The target is the DprA winged helix domain-containing protein from Hydrogenophaga, with this sequence: MLYTKTPQAWSTLPHPDVLGREAHTVILMANGRRSLRELSLLIGSDVTDLAFELCESGYLQPAAPAAQEQLLNE

We start from this 75-residue minibinder: QESLIDAVEKELRRLYRLLRKKSSSFSFFNSSSSAAFSRLLSKFVKKLSKISDGDDKKKAIDRAIDLFIDFIKSQ

Predicted structure:
Amino acid sequence: MLYTKTPQAWSTLPHPDVLGREAHTVILMANGRRSLRELSLLIGSDVTDLAFELCESGYLQPAAPAAQEQLLNE
Amino acid sequence: QESLIDAVEKELRRLYRLLRKKSSSFSFFNSSSSAAFSRLLSKFVKKLSKISDGDDKKKAIDRAIDLFIDFIKSQ
């Protein structure tokens, strides 16, 4: 599952102290092209649960719904 | 949205410093890599400032972040 930023995330980027450094870094790097495994390797800690929490809180959203929809229609 | 680009620039510089601090590999610490990072960042900040606010600007910012991550990984 790939994550990308929501409008709430974009509003939070200037404010790294709101969620803490690790959560802020995950949000920064969430661009719809990086897997959670790759993010965890870059950051140096497992961020899988944190990414799910950010998604549930409205900071992240799943990426690539258009590509998935395209496959279903074919 | 200049405040958003300034924030992204600051956060990318912080990410670069974080990855340098965590790495025991000297390849991340060479001064040539740091200068290349700063030049690339300045180039993208200027380009991003020309994009009108909206989804195109945000997409361009995400692509720039992706390129910087790739740059850091290639070191």
């Amino acid at each position: 599952m790939l994550y990308t930023k929501t409008p709430q995330a974009w509003s939070t980027l200037p404010h790294p102290d709101v969620l803490g450094r690790e959560a802020h870094t995950v949000i920064l790097m969430a661009n719809g092209r990086r897997s959670l495994r790759e993010l965890s390797l870059l950051i140096g800690s497992d961020v899988t649960d944190l990414a799910f929490e950010l998604c549930e809180s409205g900071y992240l959203q799943p990426a690539a719904p258009a590509a998935q929809e395209q496959l279903l229609n074919e | 949205q200049e405040s958003l680009i300034d924030a992204v620039e600051k956060e990318l510089r912080r990410l670069y410093r974080l990855l340098r601090k965590k790495s025991s590999s000297f390849s991340f610490f060479n001064s040539s890599s740091s200068a290349a990072f700063s030049r690339l960042l300045s180039k993208f900040v200027k380009k991003l400032s020309k994009i009108s606010d909206g989804d195109d600007k945000k997409k361009a910012i995400d692509r720039a972040i992706d390129l910087f991550i790739d740059f850091i990984k290639s070191q």

All structures and outcomes here are computed rather than measured, and real binding may differ.

Our first mutant is L4A, and the predicted binding call is a loss. Leu4, in the binder's first helix, rests against the target's Trp10 and Leu13, whereas alanine only grazes target Pro14. A methyl group is probably too short to cover this hydrophobic patch, so we keep leucine.

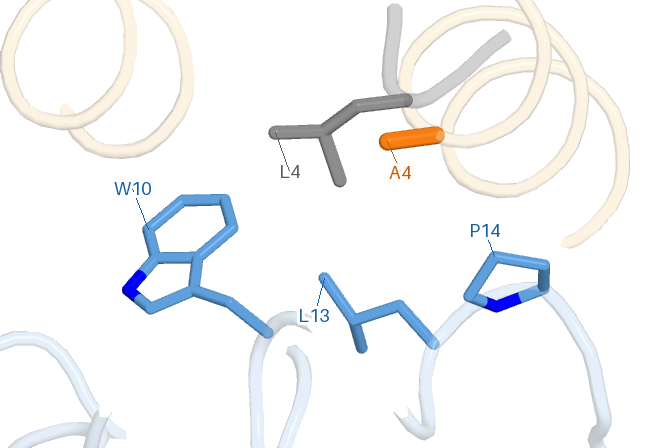
L4A beside target Trp10, Leu13 and Pro14, with the old side chain gray, the new one orange and target residues blue. Dashes in these pictures mark polar contacts in a single prediction; only those that persist from model to model count as bonds in the text.

For K22A, the computed affinity is similar to that of the best design so far. Lys22, further along the first helix, lies against target Ile43 and hydrogen bonds to its backbone. Alanine merely brushes target Leu42, so the lysine's contacts apparently add little. The substitution is not kept.

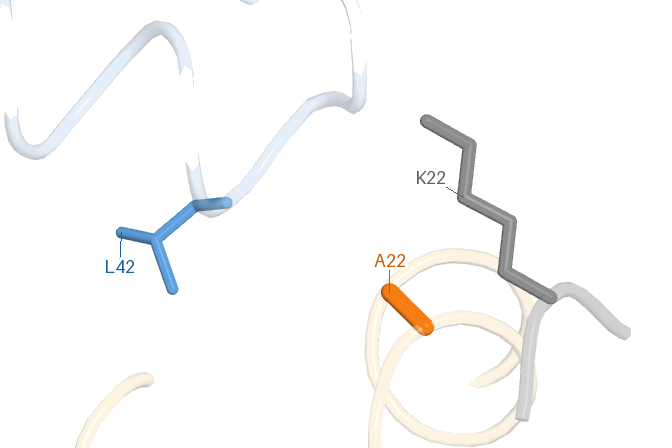
K22A near target Leu42, with the old binder laid onto the new pose.

R14L+K22N+D66Y is predicted to strongly disfavor complex formation, and the mutant cannot be placed reliably on the target. Binder Arg14 only skims target Pro16, and Lys22 has just looked dispensable. But Asp66, in the third helix, hydrogen bonds to target Asn31 and forms salt bridges with Arg33 and Arg34. Uncharged tyrosine cannot replace those bridges, making it the main suspect.

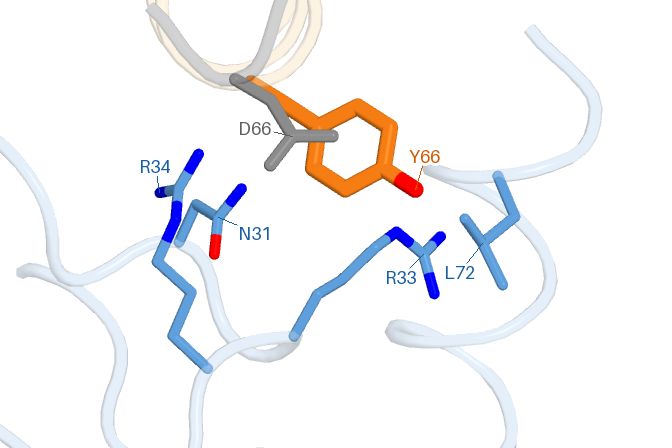
D66Y with target Asn31, Arg33 and Arg34.

After L15S+K22L+I61N, we expect a large loss in affinity, with no dependable bound structure. Besides giving up the lysine's hydrogen bond, this puts polar groups where binder Leu15 meets target Met29 and binder Ile61 meets target Trp10. Lost hydrophobic contact is a plausible cause, though we cannot divide the blame.

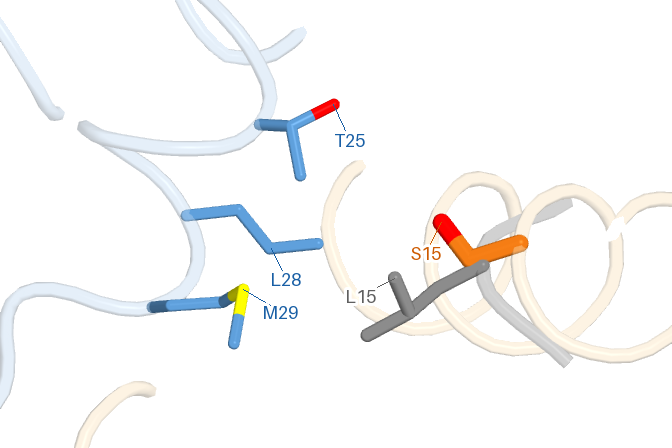
L15S laid onto the earlier pose, near target Thr25, Leu28 and Met29.

L4M+R14N+D62A weakens the modelled association. Met4 keeps target Trp10 and trades Leu13 for Pro14, while Asn14 hardly reaches target Arg21. In the third helix, Ala62 still touches target Trp10 but loses the aspartate's salt bridge to Lys5 and contact with Asn31. Binder Asp66 also loses a backbone hydrogen bond with target Arg34, so a thinner polar network may contribute.

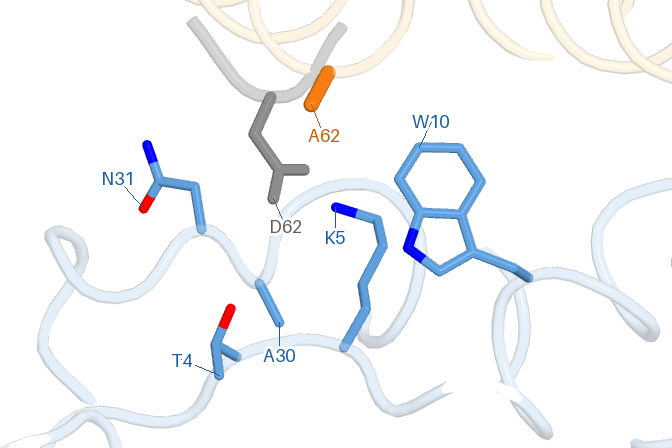
D62A among target Lys5, Trp10 and Asn31.

The predicted call for I61F+D66Q is a large loss, and the binding geometry becomes uncertain. Glutamine can hydrogen bond but has no charge to offer target Arg33 and Arg34, while phenylalanine may crowd target Trp10 where isoleucine fits. Either could be responsible.

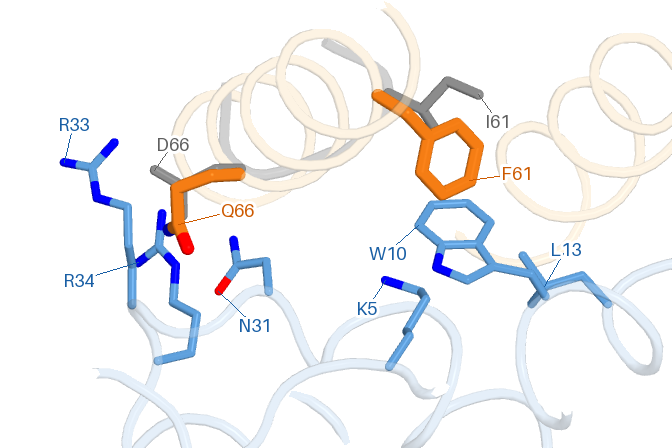
I61F+D66Q laid onto the earlier pose, with target Trp10, Asn31, Arg33 and Arg34.

Mutant E11F+L19Y+I61K has lower computed affinity than the best design so far. It removes binder Glu11's hydrogen bond to target His24, enlarges the side chain facing target Leu42, and sets a charge beside target Trp10. With no trustworthy placement, we cannot tell which matters.

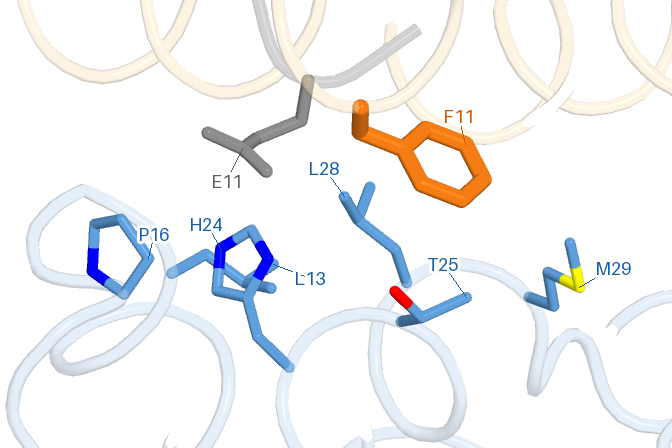
E11F near target His24, Thr25 and Leu28.

In the prediction, L4F+D62M+D70P heavily disfavors complex formation, leaving no clear bound arrangement. Binder Asp62 and Asp70 pair with target Lys5 and Arg34 respectively, and both acids are removed. Proline may also distort the third helix, and phenylalanine adds bulk near target Trp10.

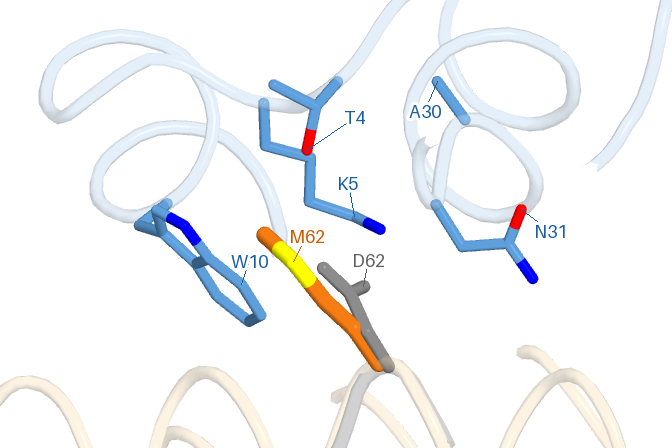
D62M laid onto the earlier pose, beside target Lys5, Trp10 and Asn31.

After D66A+K73T, the binder is expected to lose affinity, and its position is again uncertain. Alanine cannot pair with target Arg33 and Arg34, and threonine cannot reproduce Lys73's salt bridge to target Glu38. This suggests that charge pairing along the third helix matters. The starting sequence remains the best design so far.

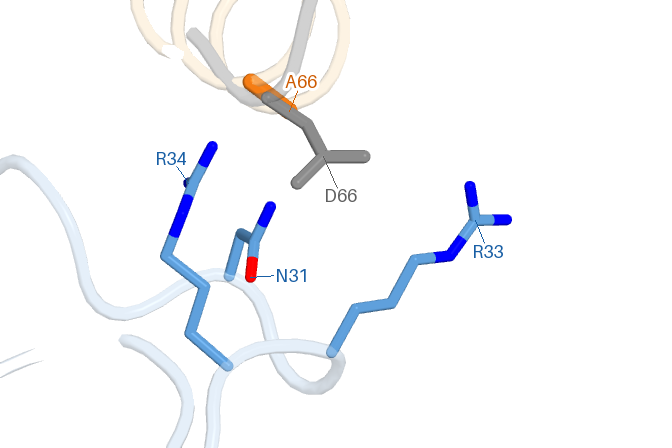
D66A with target Asn31, Arg33 and Arg34.

I65A strengthens the predicted association. Ile65, in the third helix, leans on target Leu28, while alanine contacts Met29 instead. Binder Val8 and Leu12 now reach target Leu28, and binder Glu11 gains a hydrogen bond to target Thr25, although some contacts go, including binder Leu4's with target Trp10. Perhaps isoleucine is a little too bulky to let the first helix settle. We carry Ala65 forward.

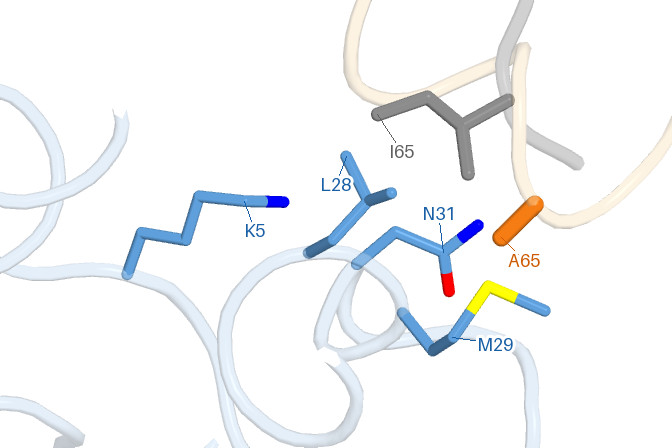
I65A beside target Leu28 and Met29.

For S3P+K22R, the computed affinity is higher than that of the best design so far. Pro3, like the serine it replaces, only grazes target Pro14. Arg22, however, hydrogen bonds to the backbone of target Leu41, Leu42 and Ile43 and touches Gly44, where lysine bonds only to Ile43. Its guanidinium group can serve several carbonyls at once, a likely explanation, though proline may contribute. Both substitutions stay.

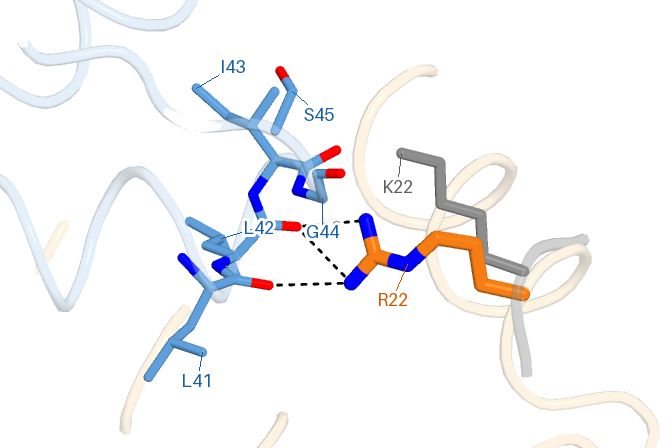
K22R with target Leu41, Leu42, Ile43 and Gly44.

Relative to that design, E11A+D62E+A65V is predicted to favor complex formation. Ala11 gives up hydrogen bonds to target His24 and Thr25, but may avoid the cost of partly burying a charge. Glu62 preserves the salt bridge to target Lys5. Val65, between alanine and isoleucine in size, shifts contact from target Met29 back to Leu28. Binder Ala7 also gains target Pro16, and binder Ile69 gains target Leu42. No single substitution can take the credit, and we keep all three.

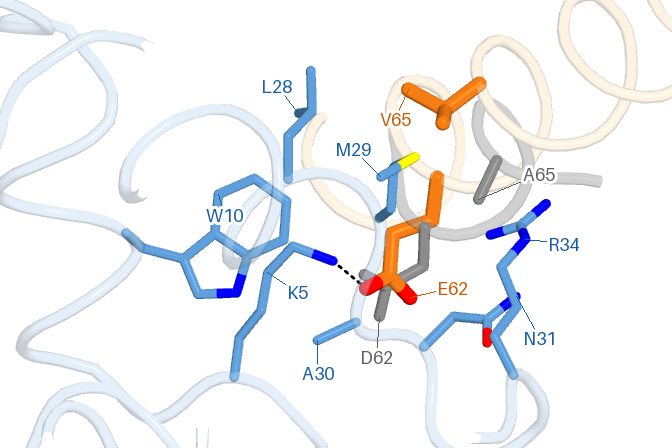
D62E+A65V among target Lys5, Trp10, Leu28, Met29 and Asn31.

After S31P+K58R, we expect about the same affinity as the best design so far. Position 31, in the binder's second helix, makes no lasting target contact as either residue. At position 58, in the third helix, arginine lies against target Trp10 just as lysine does. Neither is kept.

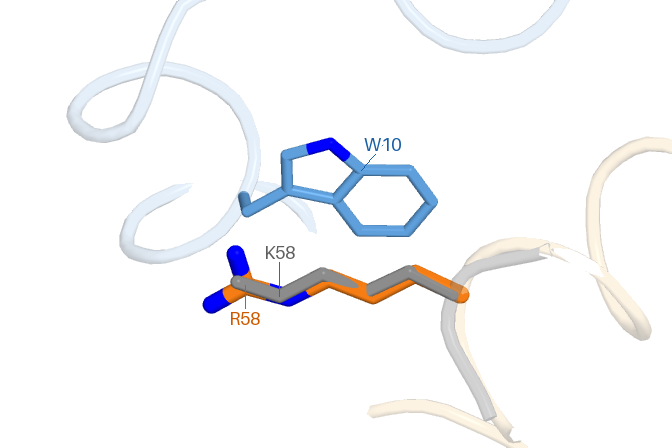
K58R beside target Trp10.

S34D+K58R leaves the modelled association essentially unaltered. Binder position 34, also in the second helix, stays off the target before and after, and Arg58 again meets target Trp10. Either long basic side chain seems to serve, and we keep the design as it is.

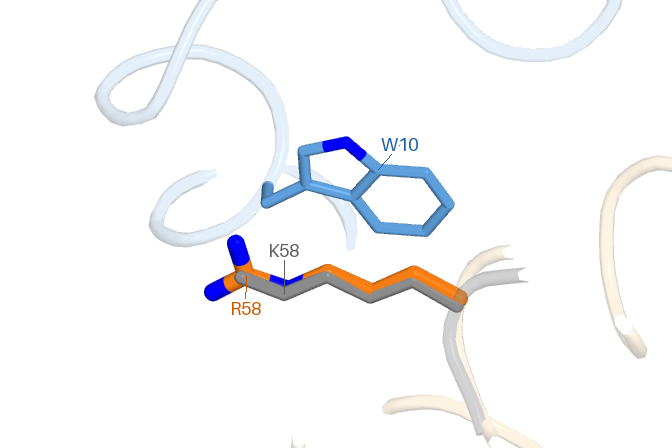
K58R and target Trp10 in close-up.

The predicted binding call for P3V+L4N is a large loss. Binder Leu4 covers target Leu13 and Pro14, but asparagine scarcely reaches Pro14. Val3 picks up target Trp10, and contacts shift along the first helix, with binder Val8 leaving target Leu28. Together with L4A, this suggests that position 4 needs a sizeable hydrophobic side chain.

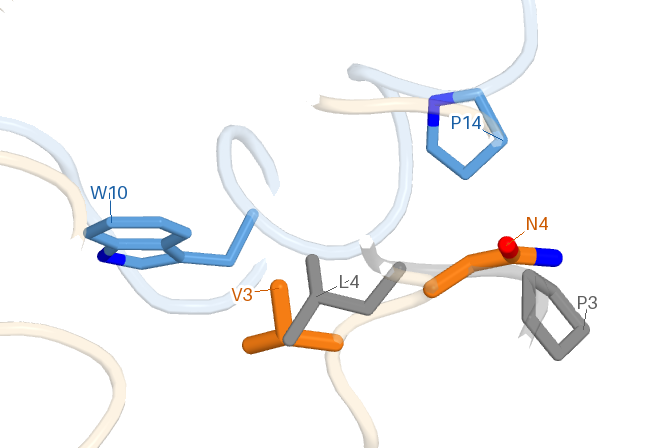
P3V+L4N near target Trp10 and Pro14, with the old binder laid onto the new pose.

Mutant V8F+A11I+R22D has far lower computed affinity. Phe8, despite its size, makes less contact with target Leu28 than valine does. Ile11 presses on target His24, Thr25 and Leu28, which alanine only skims, while binder Ala7 loses target Pro14 and Pro16, as if bulk displaces the helix. Asp22 cannot donate arginine's hydrogen bonds and loses steady contact. Each change could contribute.

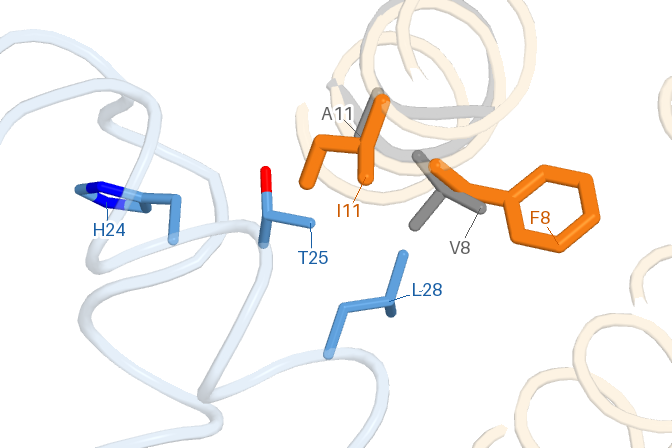
V8F+A11I with target His24, Thr25 and Leu28.

A11H+L19Y is predicted to strongly disfavor complex formation. Unlike alanine, His11 sits firmly against target His24 and Leu28 and hydrogen bonds to Thr25, while Tyr19 nearly loses leucine's contact with target Leu42. The contacts alone do not explain so large a loss, though crowding at either position might.

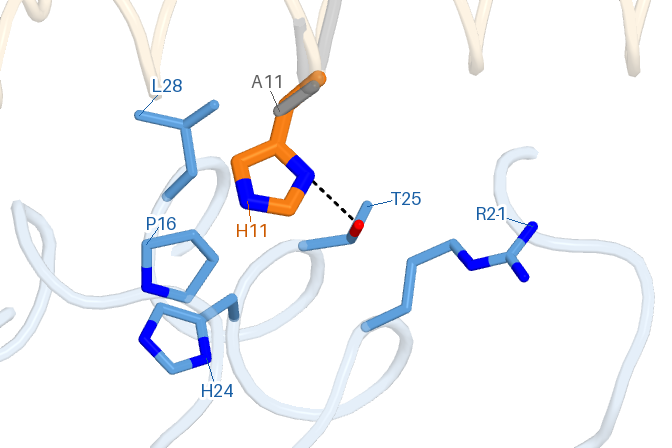
A11H among target His24, Thr25 and Leu28.

The best design overall therefore carries S3P+E11A+K22R+D62E+I65V. It has a confidently modelled interface and is predicted to bind far better than the start.

Here is its sequence: QEPLIDAVEKALRRLYRLLRKRSSSFSFFNSSSSAAFSRLLSKFVKKLSKISDGDDKKKAIERAVDLFIDFIKSQ

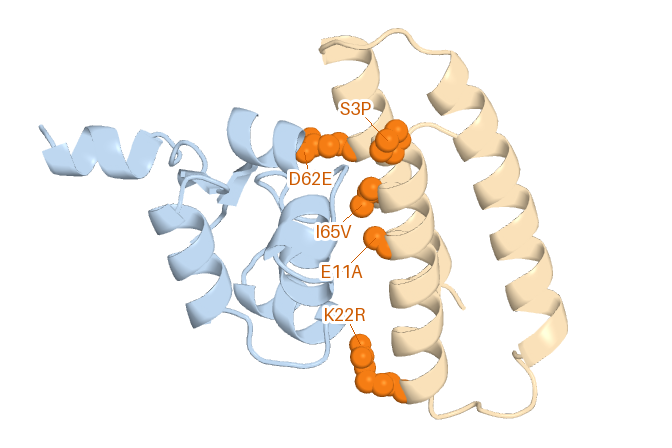
The final complex, with the target pale blue, the binder pale orange and side chains that differ from the start as orange spheres.

So what does this target want? The predictions favor an interface carried by the binder's first and third helices. On the first, they favor aliphatic side chains: Leu4 on target Leu13 and Pro14, Val8 on target Leu28, and Leu19 on target Leu42. Alanine appears to suit positions 7 and 11, and arginine at 22 reaches the target backbone from Leu41 to Ile43.

On the third helix, they favor hydrophobic Ile61 on target Trp10, Ile69 on target Met29 and Leu42, and a compact valine or alanine at 65. Around these go complementary charges: an acid at 62 for target Lys5, Asp66 for target Arg33 and Arg34, and Lys73 for target Glu38.

They argue against a small or polar residue at binder position 4, polar replacements at 61, bulky ones at 8, 11 and 19, and removing the acids at 62 and 66. Most of those warnings come from combined substitutions, so they are firmer as a pattern than at any one position.